Biochemist: The target is a terminase from Streptomycetaceae, possibly just one domain of it, and the binder is a nanobody.

The target sequence: MDFADEIAALGNSGRGIWDSVTADYDLSHFELRQLLEIARCADTLDALDADVRENGVMRDNKPNPATVEARQTRIVFARLCAALALPDLDEDEDAPPRYQRLGTRGPYRLVSEGK

The starting nanobody: QVQLQESGGGLVQPGGSLRLSCAASGFSIYYFTMHWVRQAPEKGLEWVSTIELLGDETYYKDSVKGRFTVSRDNAKNTLYLQMNSLKPEDAAQYYCRKVFFSGGGGPASRLKNSYRGQGTQVTVSS

Where is the site?

Structural biologist: It spans a helical surface, including target I17, V21, F77 and C81, and nearby loops rich in acidic residues. Every structure and outcome here is computed, and none is measured. Numbering runs sequentially along each chain, without an antibody scheme, and all mutations are in the binder.

Biochemist: What does F101Y+G105R do?

Structural biologist: Computed binding goes up, and this becomes the parent sequence. In CDR3, Y101 lies against target C81 and A82, as the phenylalanine does. R105 gives up a backbone hydrogen bond to target A85 and sits near the like charge of target R98. The pose shifts, and these contacts don't explain the gain.

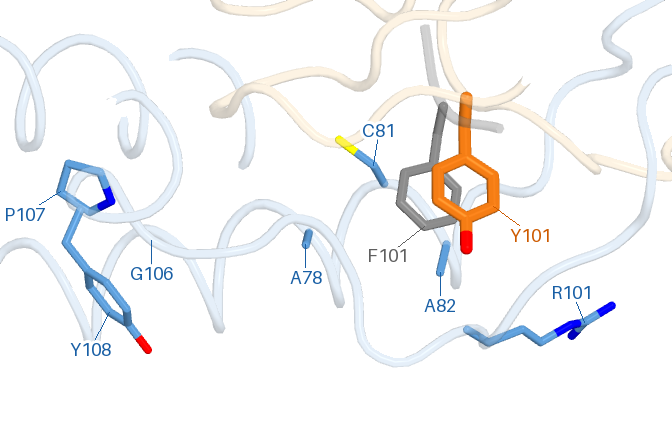
F101Y near target C81 and A82, with the old side chain gray, the new one orange and target residues blue. Only one of the repeated predictions is pictured each time, with dashes for its possible hydrogen bonds; a bond that most other predictions lack is treated as absent in the text.

Biochemist: And G55T+R97A+R105Y on that parent?

Structural biologist: It is expected to hurt. Y105 regains the backbone bond to target A85 and leans on target R98, but A97 loses a salt bridge to target E93. T55, in CDR2, only grazes the target. The lost charge pair may outweigh the additions.

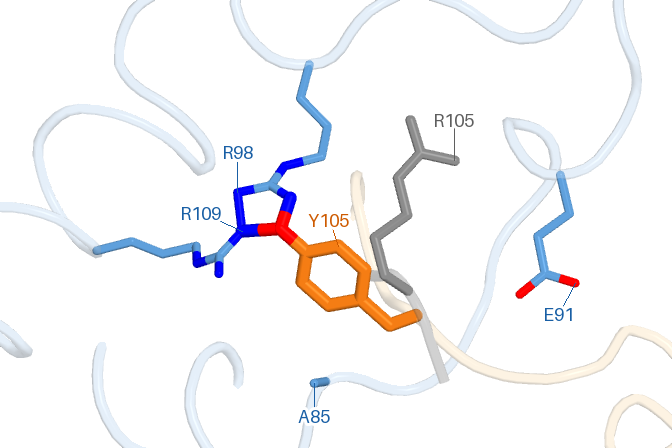
R105Y with target A85 and R98.

Biochemist: What about L53Q+P107S?

Structural biologist: A predicted loss. In CDR2, L53 rests on target F77, which polar glutamine hardly touches, while S107 drops a faint contact with target P87. Poorer hydrophobic packing is a plausible cause.

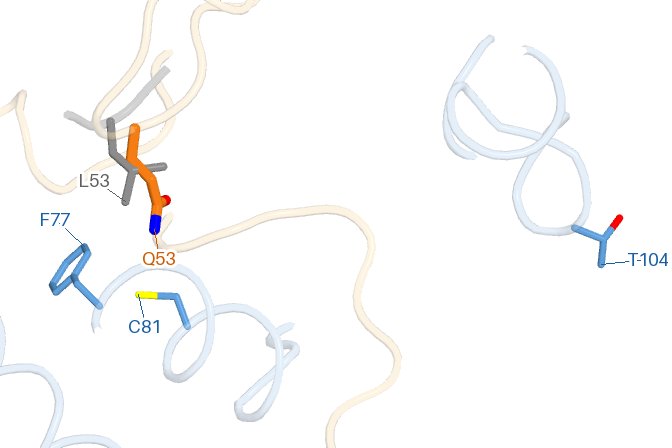
L53Q beside target F77 and C81.

Biochemist: Y101F+L111Q?

Structural biologist: Computed binding holds level, so the parent stays. F101 settles against target I38, C81 and L84, while Q111 keeps target Y25 and adds D88. The hydroxyl at binder position 101 seems dispensable in this combination.

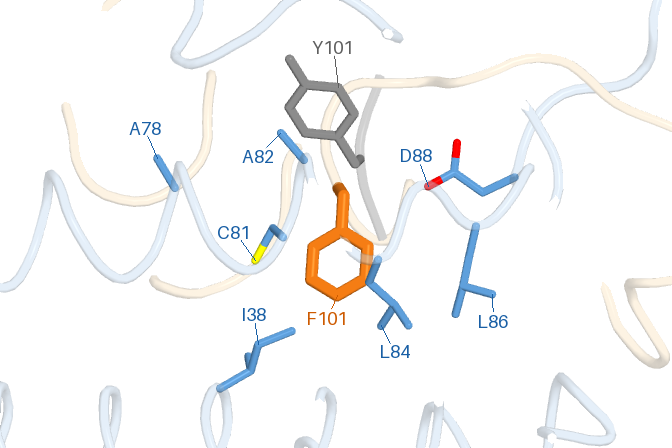
Y101F among target I38, C81 and L84.

Biochemist: How does R97A+G106Y+K112P fare?

Structural biologist: Computed binding goes down. Binder K112 lies along target residues 22 to 26, with a backbone hydrogen bond to D24 and a salt bridge to D26. Proline, lacking both charge and a backbone NH, keeps none of this. The other mutations remove the bridge to target E93 and a backbone bond to target A85, so the blame can't be assigned.

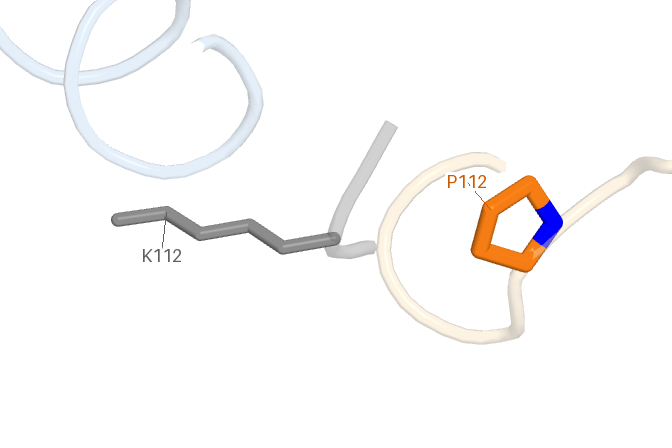
K112P, with the old binder laid onto the new pose.

Biochemist: Y59S+R105L+R110K?

Structural biologist: Predicted to be harmless, though it isn't kept. K110 preserves arginine's salt bridge to target E31 and backbone bond to D26, as suits a swap between positive residues. L105 removes the like charge near target R98, and position 59 has no stable contact either way.

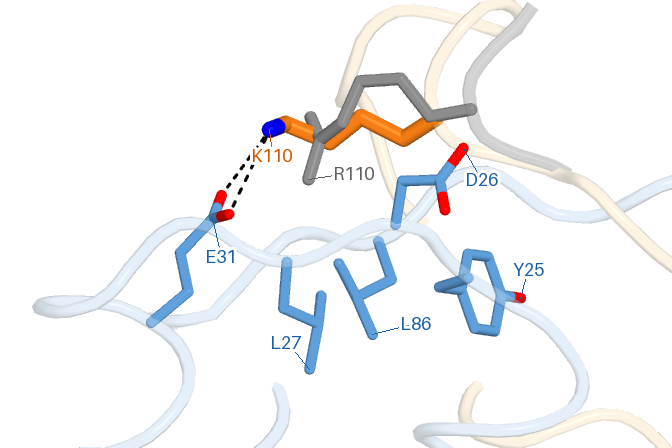
R110K with target D26 and E31.

Biochemist: What happens with Y30S+Y59W?

Structural biologist: That pair is predicted to be harmful. In CDR1, Y30 hydrogen-bonds to target R74, which serine is probably too short to reach. Binder L54 also loses contact with that arginine, and W59 finds no lasting partner to compensate.

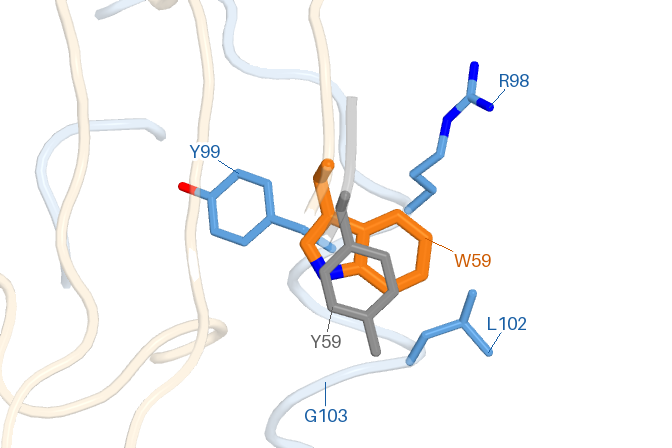
Y59W with target R98, Y99 and L102.

Biochemist: And F32Y+S102T?

Structural biologist: A large predicted loss. In CDR1, F32 sits on the nonpolar target residues I17 and V21, whereas tyrosine leaves them and hydrogen-bonds to target S20. Position 102 just brushes target D88 before and after, so I suspect the hydrophobic patch accommodates a hydroxyl poorly.

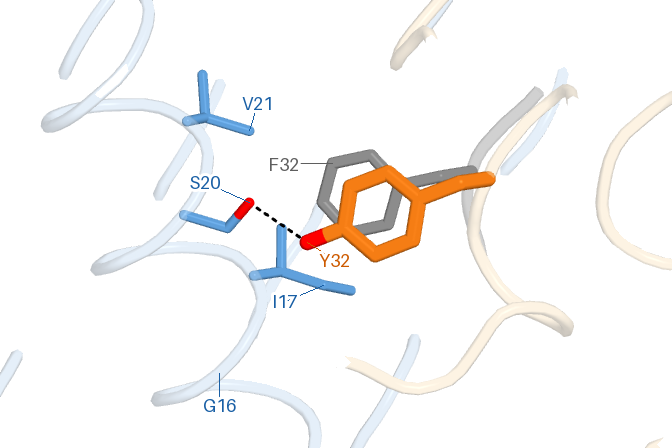
F32Y beside target I17, S20 and V21.

Biochemist: L53Y+Y59I+K98Y?

Structural biologist: Computed binding falls. Y53 still meets target F77, and I59 makes no stable contact. Y98 replaces lysine's salt bridge to target D24 with a hydrogen bond, while binder F32 slips off target V21 and binder F100 off L84. Any of these changes could contribute.

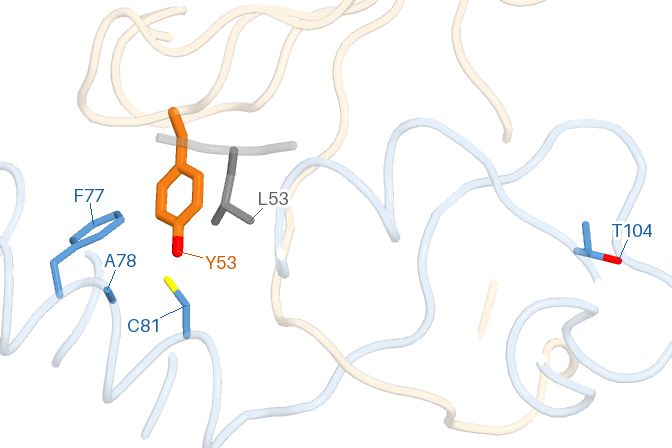
L53Y near target F77, A78 and C81.

Biochemist: What about F32Y+Y59V+G106R?

Structural biologist: It is expected to hurt badly. No reliable pose emerges, so I can't say what replaces F32's packing on target I17 and V21, or G106's backbone bond to target A85. Both designs with F32Y fare very poorly, though neither isolates it.

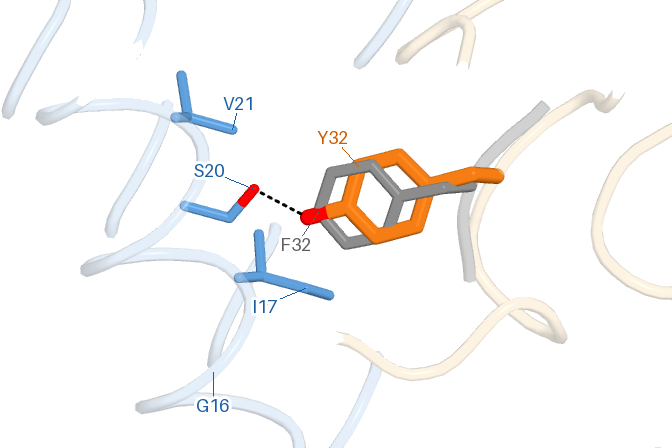
F32Y with target G16, I17, S20 and V21.

Biochemist: Y30R+G55T+R105G?

Structural biologist: This gives a predicted loss. R30 forms salt bridges with target D46 and D49, but tyrosine's hydrogen bond to target R74 gives way to two positive charges close together. T55 and G105 offer little contact. New salt bridges may not pay when repulsion comes with them.

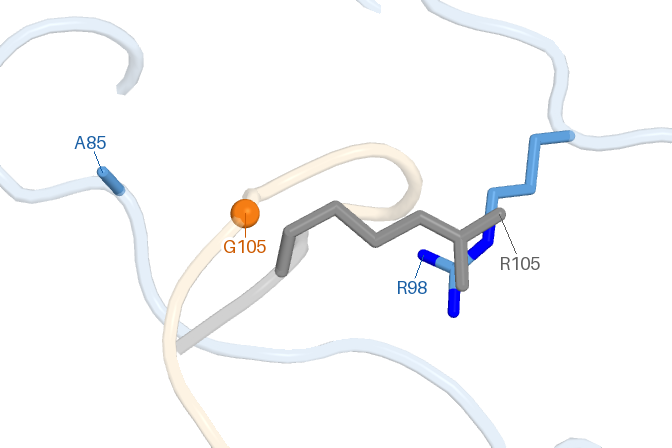
R105G near target A85 and R98.

Biochemist: How about L53Y+K112M+N113K?

Structural biologist: Computed binding is about unchanged, and the parent stays. Y53 keeps target F77. M112 loses the bridge to target D26 but retains its backbone bond to D24, while K113 loses its own. Set beside the proline design, this suggests that backbone matters more than charge at 112.

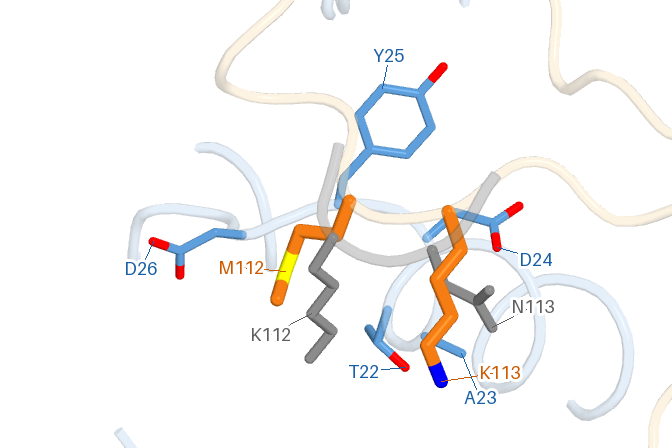
K112M+N113K along target residues T22 to D26.

Biochemist: H35V+K98Q+F100I?

Structural biologist: A predicted gain, making this the parent sequence. Yet V35 loses a hydrogen bond to target D88, and Q98 keeps its bond to target S20 but loses the bridge to D24. I100 covers only target V21 and C81, part of phenylalanine's broad hydrophobic footprint. The pose shifts, bringing binder V2, F27 and F32 against target D19, G16 and S20, respectively. That may compensate, but the mutated residues' own contacts don't explain the result.

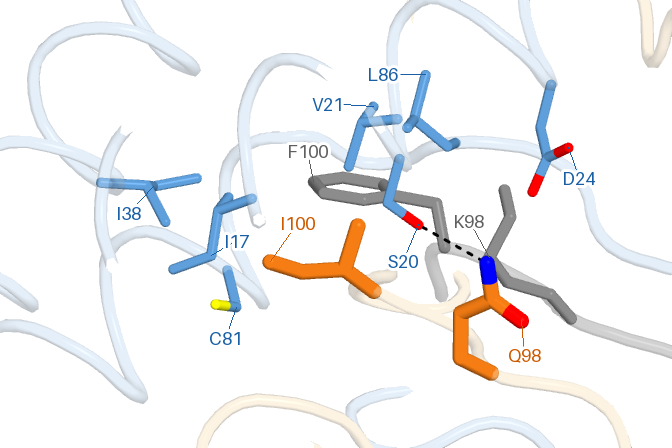
F100I+K98Q with target S20, V21, D24 and C81.

Biochemist: From there, what does Y31W+G103Q+L111F do?

Structural biologist: Computed binding drops sharply. Binder Y31 nestles among target I17, L45 and F77, hydrogen-bonding to target D46 and the backbone of A42. Tryptophan keeps most of the packing but neither bond. F111 also loses target D88 and L89, and Q103 makes only glancing contacts.

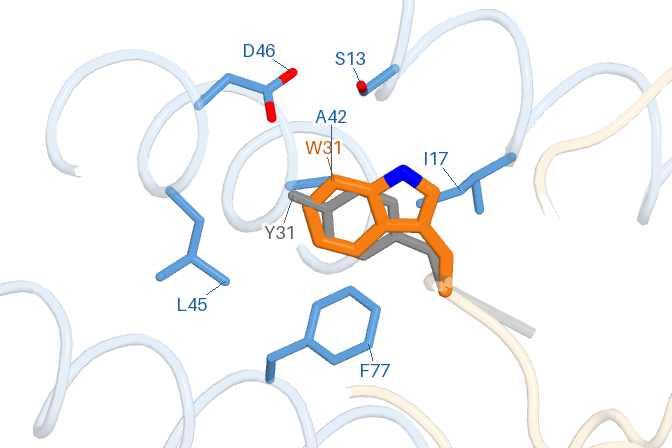
Y31W among target A42, L45, D46 and F77.

Biochemist: And Y31W+R97Y+G103N?

Structural biologist: Another large predicted loss. W31 again lacks both hydrogen bonds, and Y97 loses the salt bridge that arginine makes with target D24 in this parent. N103 adds a backbone bond to target L86 without rescuing the design. The shared mutation suggests that this pocket needs tyrosine's hydroxyl as well as a ring.

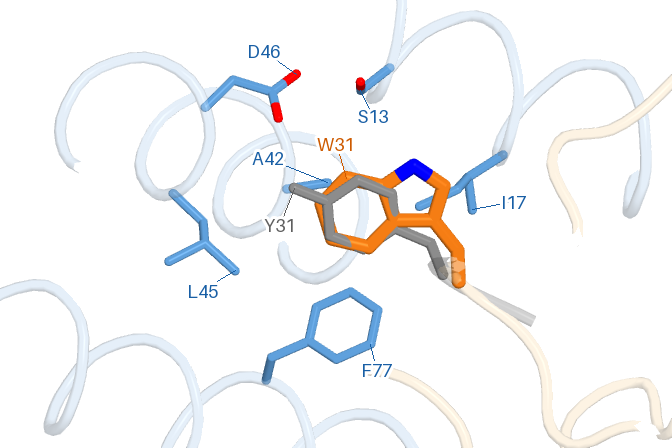
Y31W with target S13, I17, A42 and D46.

Biochemist: R97A+G103A+L111Q?

Structural biologist: Predicted to be neutral, and not carried forward. A97 loses the bridge to target D24, Q111 lets go of target Y25, D88 and L89, and A103 hardly engages. Those contacts appear expendable here, perhaps offset by binder I100 reaching target Y25 and binder Y101 reaching V21.

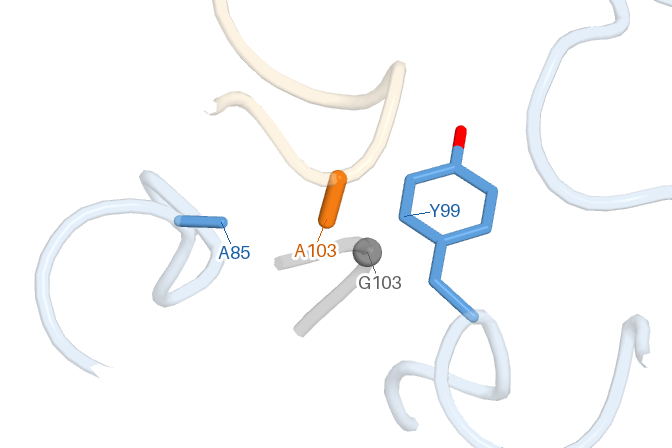
G103A near target A85 and Y99, with the old binder laid onto the new pose.

Biochemist: What about V35H+Q98K+L111N?

Structural biologist: It is expected to help, and it becomes the parent sequence. H35 restores the hydrogen bond to target D88 and K98 the salt bridge to target D24, while N111 keeps only target Y25. The pose shifts, and framework L45 meets target E93 and D94. Re-pairing the target's acids plausibly contributes, though no mutation is tested alone.

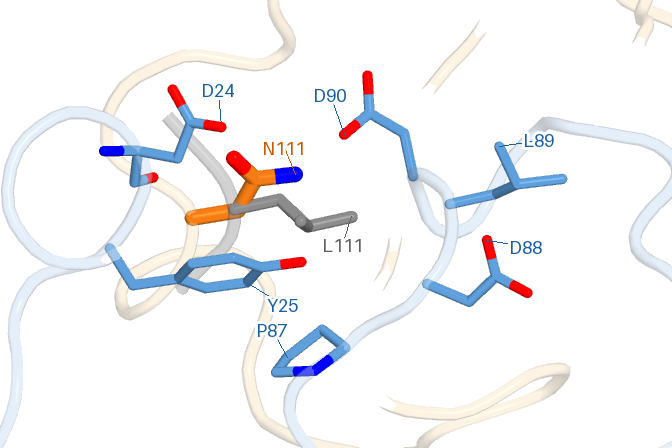
L111N with target Y25, D88 and L89.

Biochemist: Which design ranks highest overall?

Structural biologist: That one, with predicted binding far above the start and a confidently modelled interface. Its net mutations are F100I+F101Y+G105R+L111N.

Its sequence: QVQLQESGGGLVQPGGSLRLSCAASGFSIYYFTMHWVRQAPEKGLEWVSTIELLGDETYYKDSVKGRFTVSRDNAKNTLYLQMNSLKPEDAAQYYCRKVIYSGGRGPASRNKNSYRGQGTQVTVSS

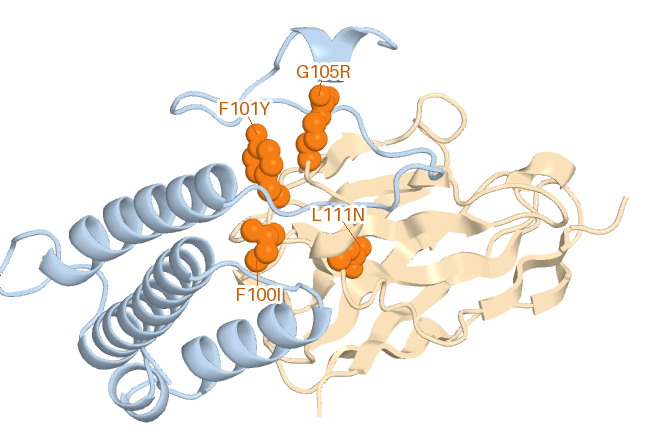
The whole final complex, with the target pale blue, the binder pale orange and side chains that differ from the start as orange spheres.

Biochemist: So what does this target want from a binder?

Structural biologist: Since mutations come in groups, each preference is an inference. The predictions most strongly favor tyrosine at binder position 31, bonding to target A42 and D46, and phenylalanine at 32, covering target I17 and V21. They also favor tyrosine at 30 for target R74, and leucine or an aromatic ring at 53 for target F77.

In CDR3, they favor isoleucine at 100 and an aromatic residue at 101 around target C81, best combined with lysine at 98 for target D24 and CDR1 histidine at 35 for target D88. Binder positions 105 and 111 appear more permissive. The changes to avoid are chiefly tryptophan at 31 and tyrosine at 32, and less certainly serine or arginine at 30, glutamine at 53 and proline at 112.